# A minibinder against a glutaredoxin-like protein

The target is a glutaredoxin-like protein from Orbiliaceae.

Target sequence: MNTMLRIPVSIPIPVLTPAKFKMPPRIPWSLLRLTFFTKNGCSLCVTAEQNTVSWRLRETGNKAQFKKIDISEPVNEKWHDAYVFDVPVLHLENEQEPSRILKLMHRFTPEEIGAKAKELGFGSPNSNQETKEGHGEEPAGR

Starting binder sequence: NSEFIRTMLLALIGALNSLEETNMTLDEILEMKVEHRGLPPDVAAALKAFFDQIKGKYSREEQIEIVRENIRIYREMLKQ

A model of the two together, with the target as the first chain:
């Protein structure tokens, strides 16, 4: 499974912009893939879809990809079996990390969607920017 | 009957999803499934009895493993 040699993604030559920014480059929103799982007669699904569509418009300018899967359809039997008692379910994926899927289910707000997208690297920069020292470790917050 | 067993299996899969992906307690999971997902009353009663046996007695990681074992058991029953 693990190999020492991995064909690296093209790594751009670091170019220091003379701008006053110290923030890392942002991942384009078009790499964010949202998959929304729903079924007929699901009132929580209506609310969660509204939250997702609203967040997608407001925060990504509709650049994030959006796909809706109706688990009630026979072609989606596998998704029905996985999620019939969990919908609404939202998958968030970064196209550059295809094995990593983050999930929200049951009830979720635009804020929770944004937090998951941030975990995938979208919408950076780091929200802890006011502390320049950073203490040299990952943020506490267990 | 096989319809009950299949529905219990799917409900257990849903419970596992909630345990792994949310911070919901077993009571909150059951209430969500009953109120908003159309869990049949006989399945809901069985799931409640099962959750009552394990809540307060096992850690969350242990509850996940217990639910996984029951998923295996119910899948095997459906193969009969």
């Amino acid at each position: 499974m693990n190999t020492m040699l991995r064909i690296p993604v093209s790594i751009p030559i670091p170019v220091l912009t003379p701008a006053k920014f110290k923030m890392p480059p942002r991942i384009p929103w078009s790499l964010l893939r949202l998959t929304f799982f729903t079924k007929n007669g699901c009132s929580l699904c209506v609310t969660a879809e509204q939250n997702t569509v609203s967040w997608r418009l407001r925060e990504t300018g509709n650049k994030a990809q959006f796909k809706k899967i109706d688990i009630s359809e026979p072609v989606n039997e596998k998704w029905h079996d996985a999620y019939v008692f969990d919908v609404p379910v939202l998958h968030l994926e970064n196209e550059q990390e295809p094995s990593r899927i983050l999930k929200l289910m049951h009830r979720f707000t635009p804020e929770e969607i944004g937090a998951k997208a941030k975990e995938l690297g979208f919408g950076s920069p780091n929200s802890n920017q006011e502390t320049k020292e950073g203490h040299g470790e990952e943020p506490a917050g267990r | 009957n096989s319809e009950f067993i299949r529905t219990m299996l799917l409900a257990l899969i849903g419970a596992l999803n909630s345990l792994e992906e949310t911070n919901m307690t077993l009571d909150e999971i059951l209430e969500m499934k009953v109120e908003h997902r159309g869990l049949p009353p006989d399945v809901a009663a069985a799931l409640k009895a099962f959750f009552d046996q394990i809540k307060g007695k096992y850690s969350r990681e242990e509850q996940i493993e217990i639910v996984r074992e029951n998923i295996r058991i119910y899948r095997e029953m459906l193969k009969q």

Every structure and binding outcome here is predicted from modeled complexes, not measured.

## The surface around target Phe85 and Asp86

The first round makes Leu39Phe in the loop after the binder's second helix. After this mutation, the binder is predicted to bind much as before. Leu39 rests against target Phe85, and the new ring does too, while binder Thr7 loses its contact with Phe85. An aromatic partner seems to offer no net advantage over an aliphatic one here, and the starting design remains the running best.

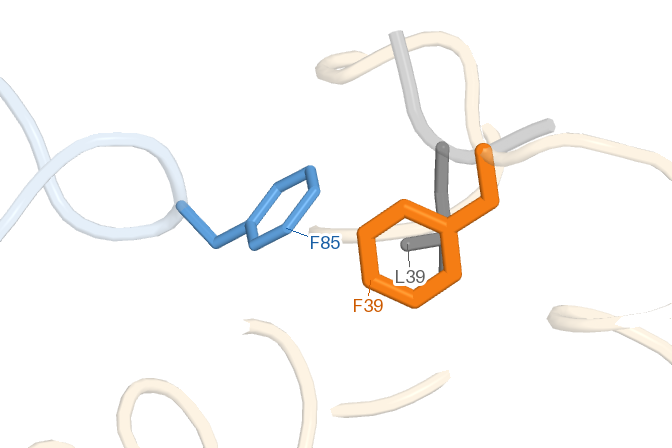
Leu39Phe beside target Phe85, with the old side chain in gray, the new one in orange and the target residue in blue. Each close-up shows one of several predicted models, with close polar atoms joined by dashes; a bond that most other predictions lack is treated as absent in the text.

For Leu10Phe, in the binder's first helix, the model expects binding to fall. Leu10 lies across target Asp81, Val84 and Phe85, whereas the variant cannot be placed reliably on the target. A broad, rigid ring may fit this patch less well than leucine's branched tip, and Leu10 stays.

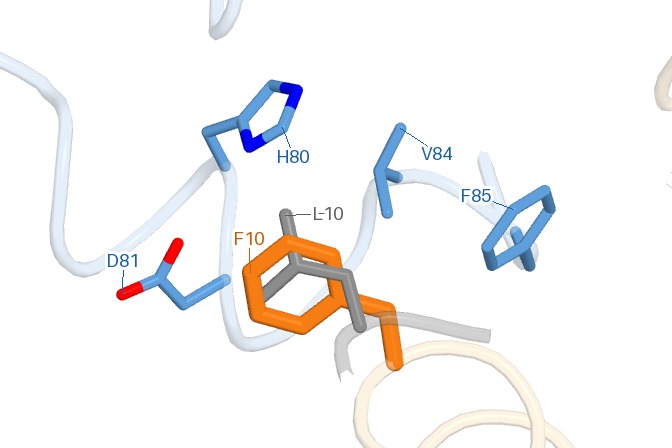
Leu10Phe with target His80, Asp81, Val84 and Phe85.

For the Asn17Met variant, farther along that helix, the interface is predicted to be weaker. Asn17 hydrogen-bonds to the backbone of target Ala82 and to Asp86, and sits against Asp86 and Met105. With methionine, no dependable arrangement emerges. Its thioether is a poor substitute for an amide in hydrogen bonding, which plausibly explains the loss, and the mutation is dropped.

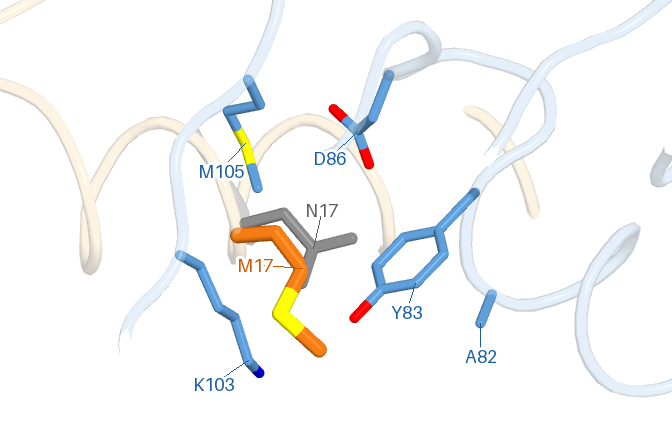
Asn17Met, laid onto the earlier design's pose, with target Ala82, Asp86 and Met105.

Ser18Ile, at the next binder position, is expected to weaken binding. Serine forms a hydrogen bond to target His106, while the isoleucine variant's position on the target is uncertain. Either the missing hydroxyl or the added bulk could be responsible, and this round cannot separate them. Ser18 is kept.

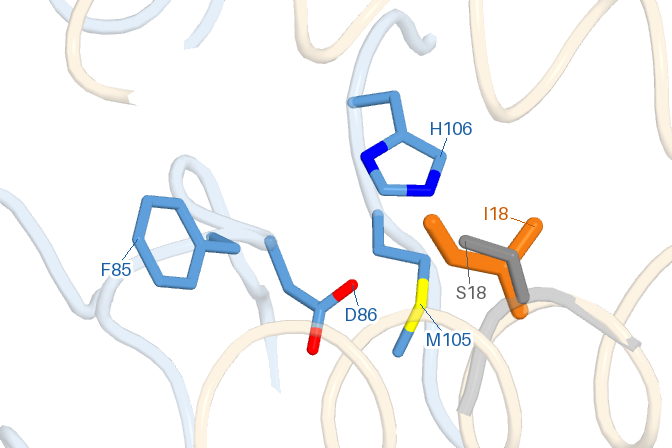
Ser18Ile, laid onto the earlier design's pose, with target Asp86, Met105 and His106.

Given Leu10Met, the variant is expected to fall short of the running best in binding the target. Methionine is hydrophobic and close to leucine in size, yet the defined fit against target Asp81, Val84 and Phe85 gives way to an uncertain complex. This suggests that the patch is sensitive to shape as well as hydrophobicity, and leucine again stays.

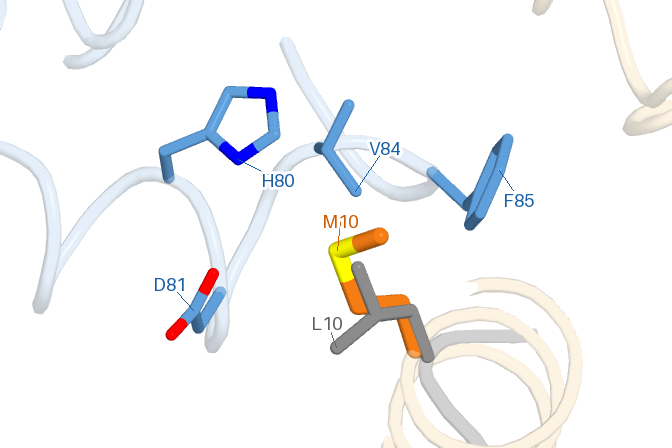
Leu10Met with target His80, Asp81, Val84 and Phe85.

After Asn17Thr, the binder is predicted to bind more loosely. Threonine can form hydrogen bonds, but it is shorter than asparagine and branches close to the backbone. It may be unable to bridge target Ala82 and Asp86, although the modeled complex is too doubtful to show this. The running best keeps its amide.

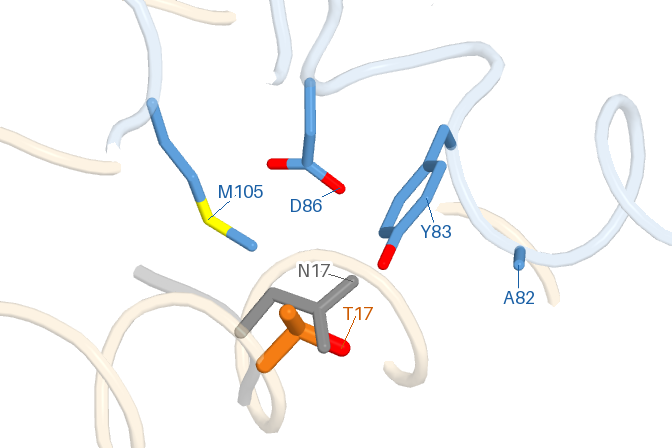
Asn17Thr with target Ala82, Tyr83, Asp86 and Met105.

For Arg6Lys, near the start of the first helix, the model expects binding to hold. Arginine forms a salt bridge with target Asp81, whereas lysine keeps the positive charge but only grazes that residue. The close ion pair apparently adds little, as is common where water competes for both partners. With no clear gain, Arg6 remains.

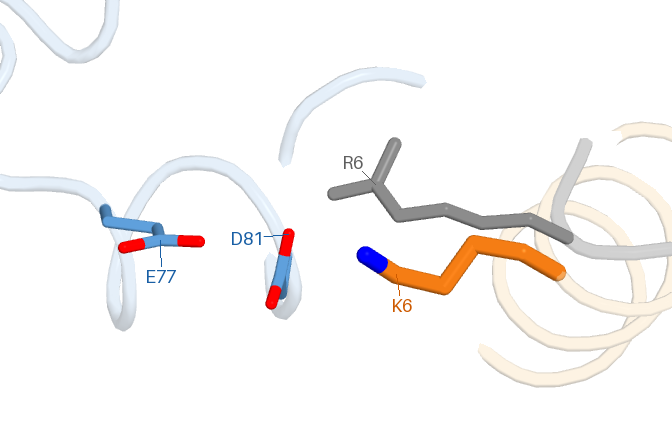
Arg6Lys with target Glu77 and Asp81.

For the Gly14Tyr variant, in the middle of the first helix, a poorer interface is predicted. Glycine makes only glancing contact with target Asp86, and with tyrosine the binder finds no convincing placement. The helix probably passes too near the target to admit a large ring, and the mutation is set aside.

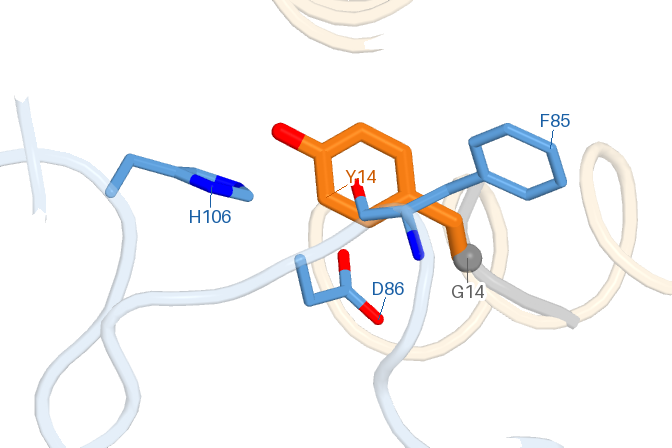
Gly14Tyr, laid onto the earlier design's pose, with target Phe85, Asp86 and His106.

Leu10Lys is expected to weaken binding. Lysine could in principle pair with target Asp81, but no reliable complex supports that idea. Leucine also covers target Val84 and Phe85, where a flexible, charged chain is presumably a poor replacement. Leu10 is retained, having outperformed aromatic, unbranched and charged alternatives in the predictions.

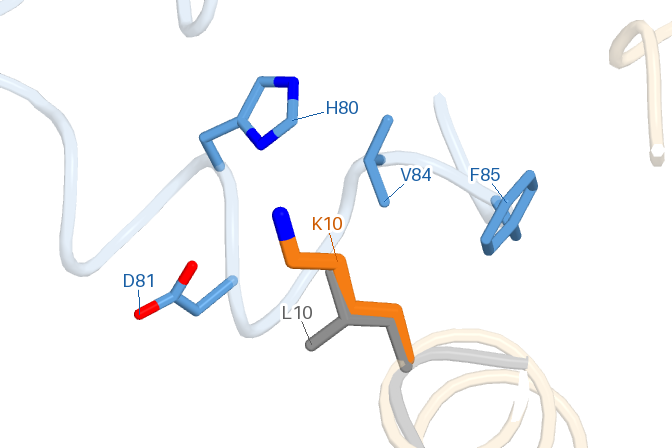
Leu10Lys with target His80, Asp81, Val84 and Phe85.

Given Ser18Ala, the variant is expected to roughly equal the running best in binding the target. Alanine gives up the hydrogen bond to target His106 and merely brushes Asp86, Met105 and His106. Binder His36 also loses its hydrogen bond to target Arg107. Since the hydroxyl appears dispensable, isoleucine's earlier difficulty more likely comes from its size or branching. The running best is unchanged.

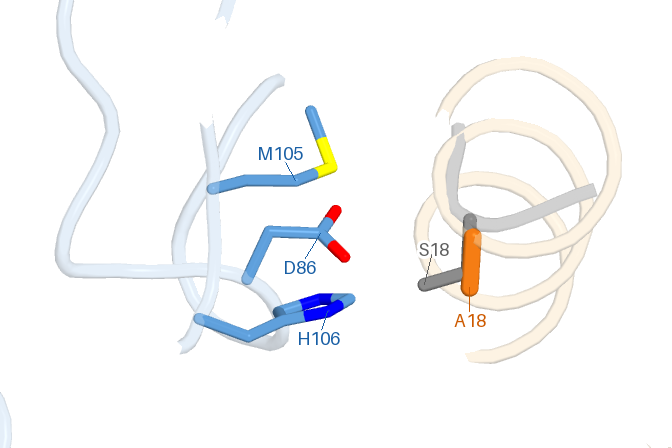
Ser18Ala with target Asp86, Met105 and His106.

After Ala11Asp, also in the first helix, the binder is expected to hold the target less tightly. Alanine's methyl group touches target Phe85, while the aspartate variant has no well-defined binding position. Pressing a carboxylate against the ring would probably strip it of water without supplying a polar partner. The starting design is still the running best.

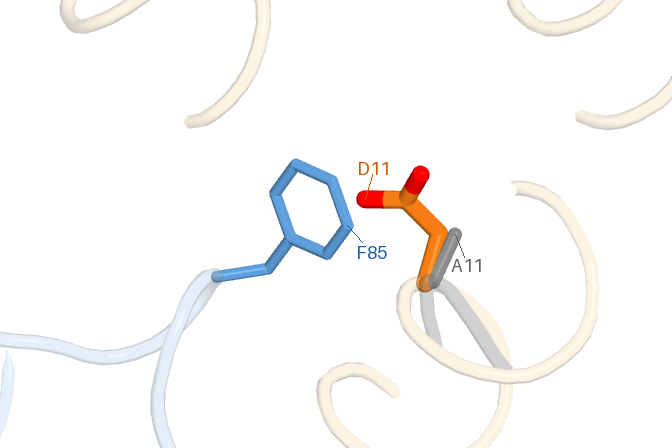
Ala11Asp, laid onto the earlier design's pose, with target Phe85.

## The binder's second helix and the middle of the first

For Met32Glu, in the second helix, the model expects binding to rise sharply. Methionine leans on target His106, whereas glutamate forms a salt bridge with target Arg107, and the binder shifts on the target. Binder Asn23 now meets target Gly141, and binder Arg37 comes near the similarly charged Arg107. Binder Thr7 and His36 lose their packing against target Phe85 and Leu44 respectively, and Ser18 loses its hydrogen bond to target His106.

Giving Arg107 an acidic partner is the likeliest source of the gain, though the shift may contribute as well. Met32Glu is carried forward as the running best.

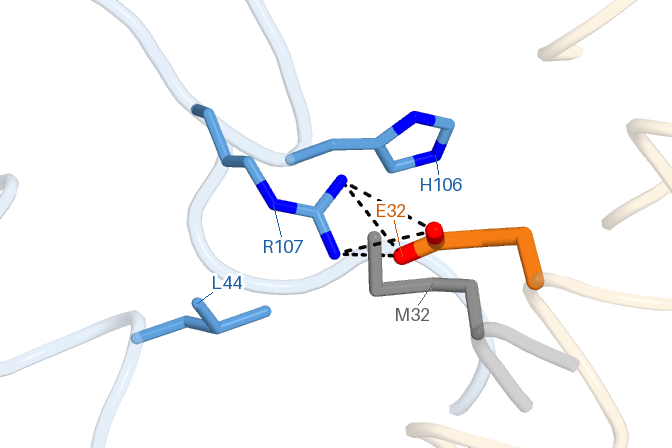
Met32Glu with target Leu44, His106 and Arg107.

For the Ile13Thr variant, back in the first helix, the interface is predicted to bind less well. Both side chains contact target Ala82, but threonine offers less nonpolar surface, which may make it a poorer match for that methyl group. Elsewhere, binder Asn23 leaves target Gly141, and binder Arg37 draws away from target Arg107. Any relief of repulsion seems insufficient to compensate, and Ile13 stays.

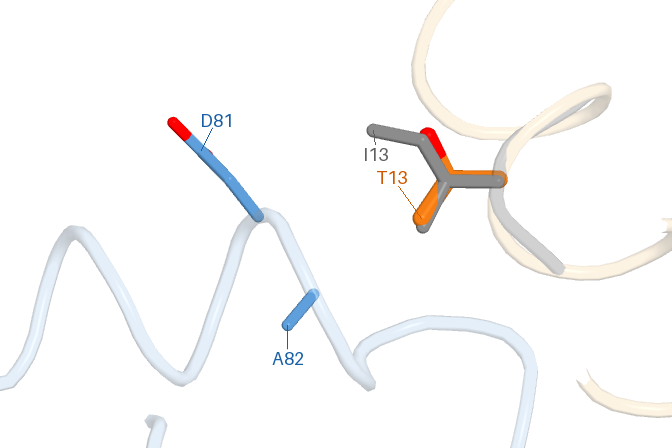
Ile13Thr, with the old binder laid onto the new pose, beside target Asp81 and Ala82.

Gly14Lys is expected to weaken binding greatly. Glycine's slight contact with target Asp86 might suggest an opportunity for a salt bridge, but the lysine variant yields no trustworthy complex. As with tyrosine, the side chain is probably too large for the gap, whatever its charge. The running best stands.

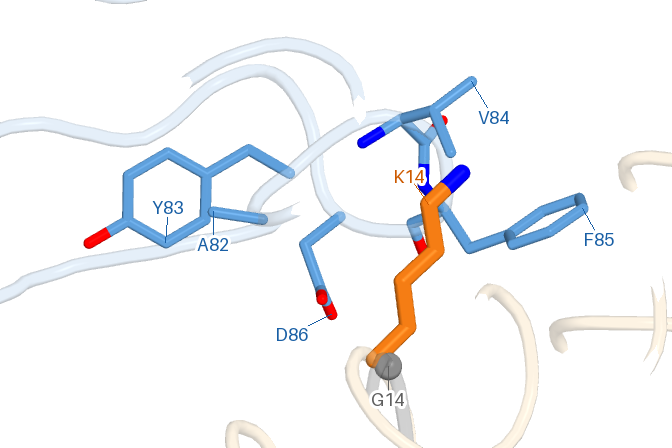
Gly14Lys, laid onto the earlier design's pose, with target Ala82 through Asp86.

Given Gly14Ser, the variant is expected to surpass the running best in binding the target. Where glycine scarcely reaches target Asp86, serine hydrogen-bonds to it and to the backbone of Phe85, and also nestles against Phe85. Binder Glu32 gains contact with target His106, while binder Asn23 loses target Gly141. Serine appears small enough to fit the gap and polar enough to satisfy the groups lining it. Gly14Ser joins Met32Glu in the running best.

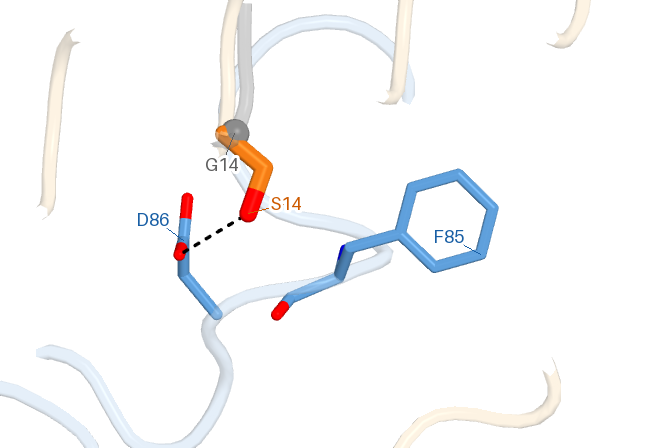
Gly14Ser with target Phe85 and Asp86.

## The target strand at Lys103 and Met105

After Glu21Leu, at the end of the first helix, the binder is predicted to bind far more loosely. Glutamate lies against target Lys103 and Met105, and so does leucine. Binder Thr22 loses its contact with Met105, and binder Arg37 trades packing against target Asp86 for His106. These changes do not readily explain so large a drop. Attraction between glutamate and Lys103 may matter, although no salt bridge is modeled. Glu21 is kept.

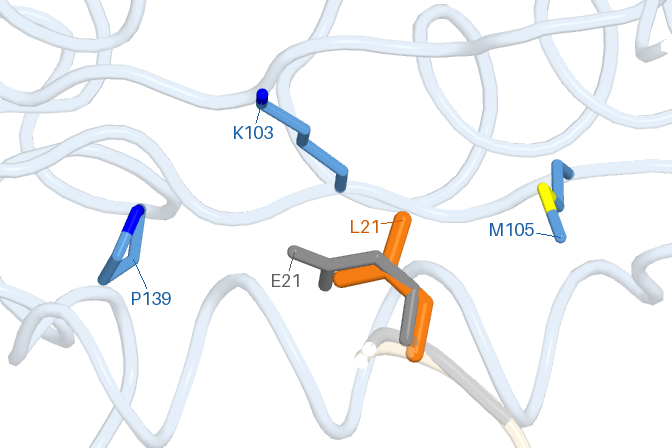
Glu21Leu with target Lys103, Met105 and Pro139.

For Glu21Arg, the model expects binding to fall steeply. In place of glutamate's fit against target Lys103 and Met105, there is no credible bound arrangement to inspect. Arginine would bring a positive charge toward Lys103, so both substitutions are consistent with a preference for an acidic residue here. The running best again keeps Glu21.

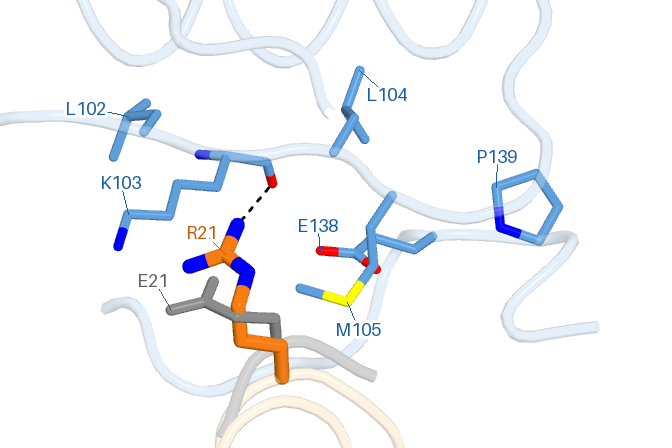
Glu21Arg with target Leu102 through Met105, Glu138 and Pro139.

## The binder loop beside target Val87

For the Arg37His variant, in the loop after the second helix, the interface is predicted to be stronger. Arginine contacts target Phe85 and Asp86 and hydrogen-bonds to the backbone of Val87, but it holds a positive charge near target Arg107. Histidine, mostly uncharged at neutral pH, preserves those contacts without the like-charge approach and adds packing against target His106. Binder Pro40 also comes to rest on Phe85. Reduced repulsion and a closer fit may both contribute, and Arg37His enters the running best.

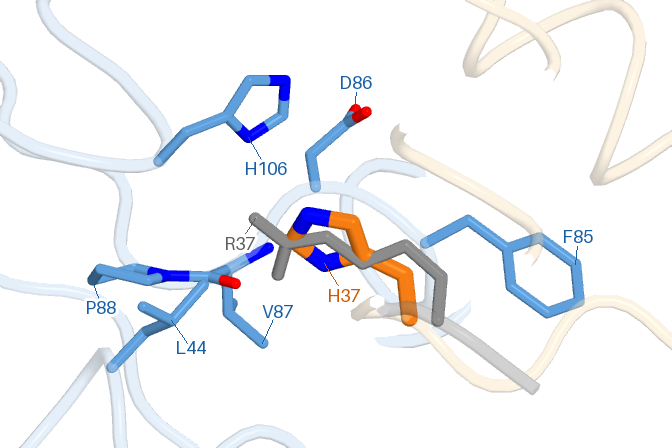
Arg37His with target Phe85, Asp86, Val87 and His106.

His37Leu is expected to weaken binding severely. Leucine sits against target Phe85, Asp86 and Val87, but lacks histidine's hydrogen bond to the Val87 backbone and its contact with His106. Binder Ser18 and Met24 regain contact with His106, while binder Ile13 loses target Ala82. Removing the charge is apparently not enough: the position also seems to need the hydrogen bond that both arginine and histidine supply. His37 stays.

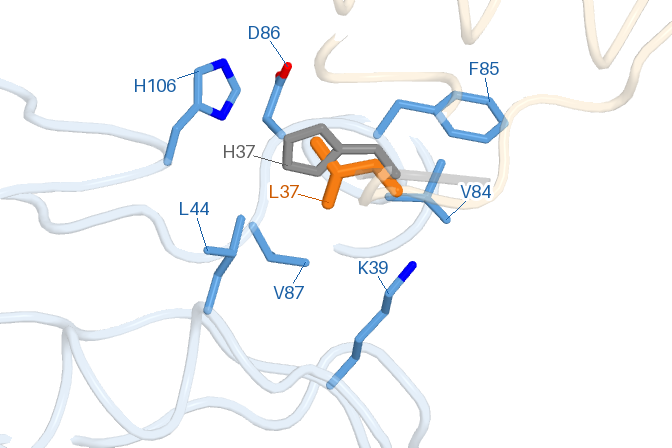
His37Leu with target Phe85, Asp86, Val87 and His106.

## The interface as a whole

The best design overall combines Gly14Ser, Met32Glu and Arg37His. It is predicted to bind far better than the starting design, and its interface is modeled with confidence.

Final binder sequence: NSEFIRTMLLALISALNSLEETNMTLDEILEEKVEHHGLPPDVAAALKAFFDQIKGKYSREEQIEIVRENIRIYREMLKQ

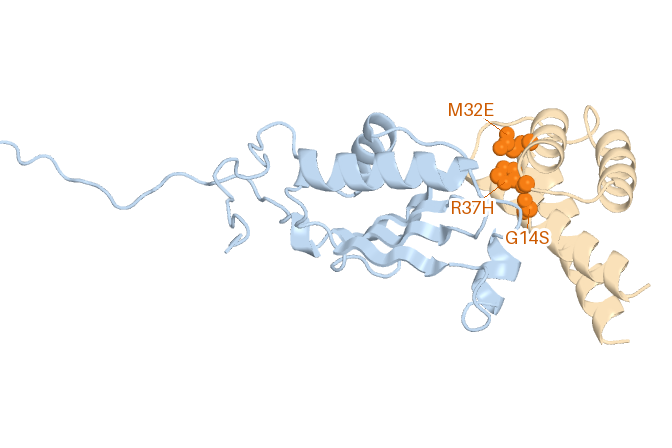
The final complex, with the target in pale blue, the binder in pale orange and the side chains from Gly14Ser, Met32Glu and Arg37His as orange spheres.

The predictions favor a binder that surrounds target Phe85 with close packing. Binder Thr7, Leu10, Ser14, Lys33, His37, Leu39 and Pro40 all take part. Position 10 prefers leucine to phenylalanine, methionine or lysine, whereas position 39 accepts either leucine or phenylalanine. Nearby, alanine is favored over aspartate at position 11, and isoleucine over threonine at position 13, opposite target Ala82.

They also favor polar side chains sized to reach target Asp86 and the neighboring backbone. Binder Ser14, Asn17 and Lys33 each engage Asp86 while hydrogen-bonding to the target backbone, though the importance of Lys33 is untested. Position 14 does best with a small hydroxyl-bearing residue, position 17 with asparagine's amide, and position 37 with a largely neutral ring that can hydrogen-bond to the backbone of target Val87.

Opposite the target's basic residues, the preference is for acids: binder Glu32 pairs with target Arg107, and binder Glu21 lies against target Lys103 and Met105. By contrast, the salt bridge of binder Arg6 and the hydroxyl of Ser18 appear dispensable, at least in the starting design. The predictions argue against bulk at binder positions 14 and 18, charge at positions 10 and 11, positive charge facing target Lys103 or Arg107, and nonpolar replacements at binder positions 17, 21 and 37.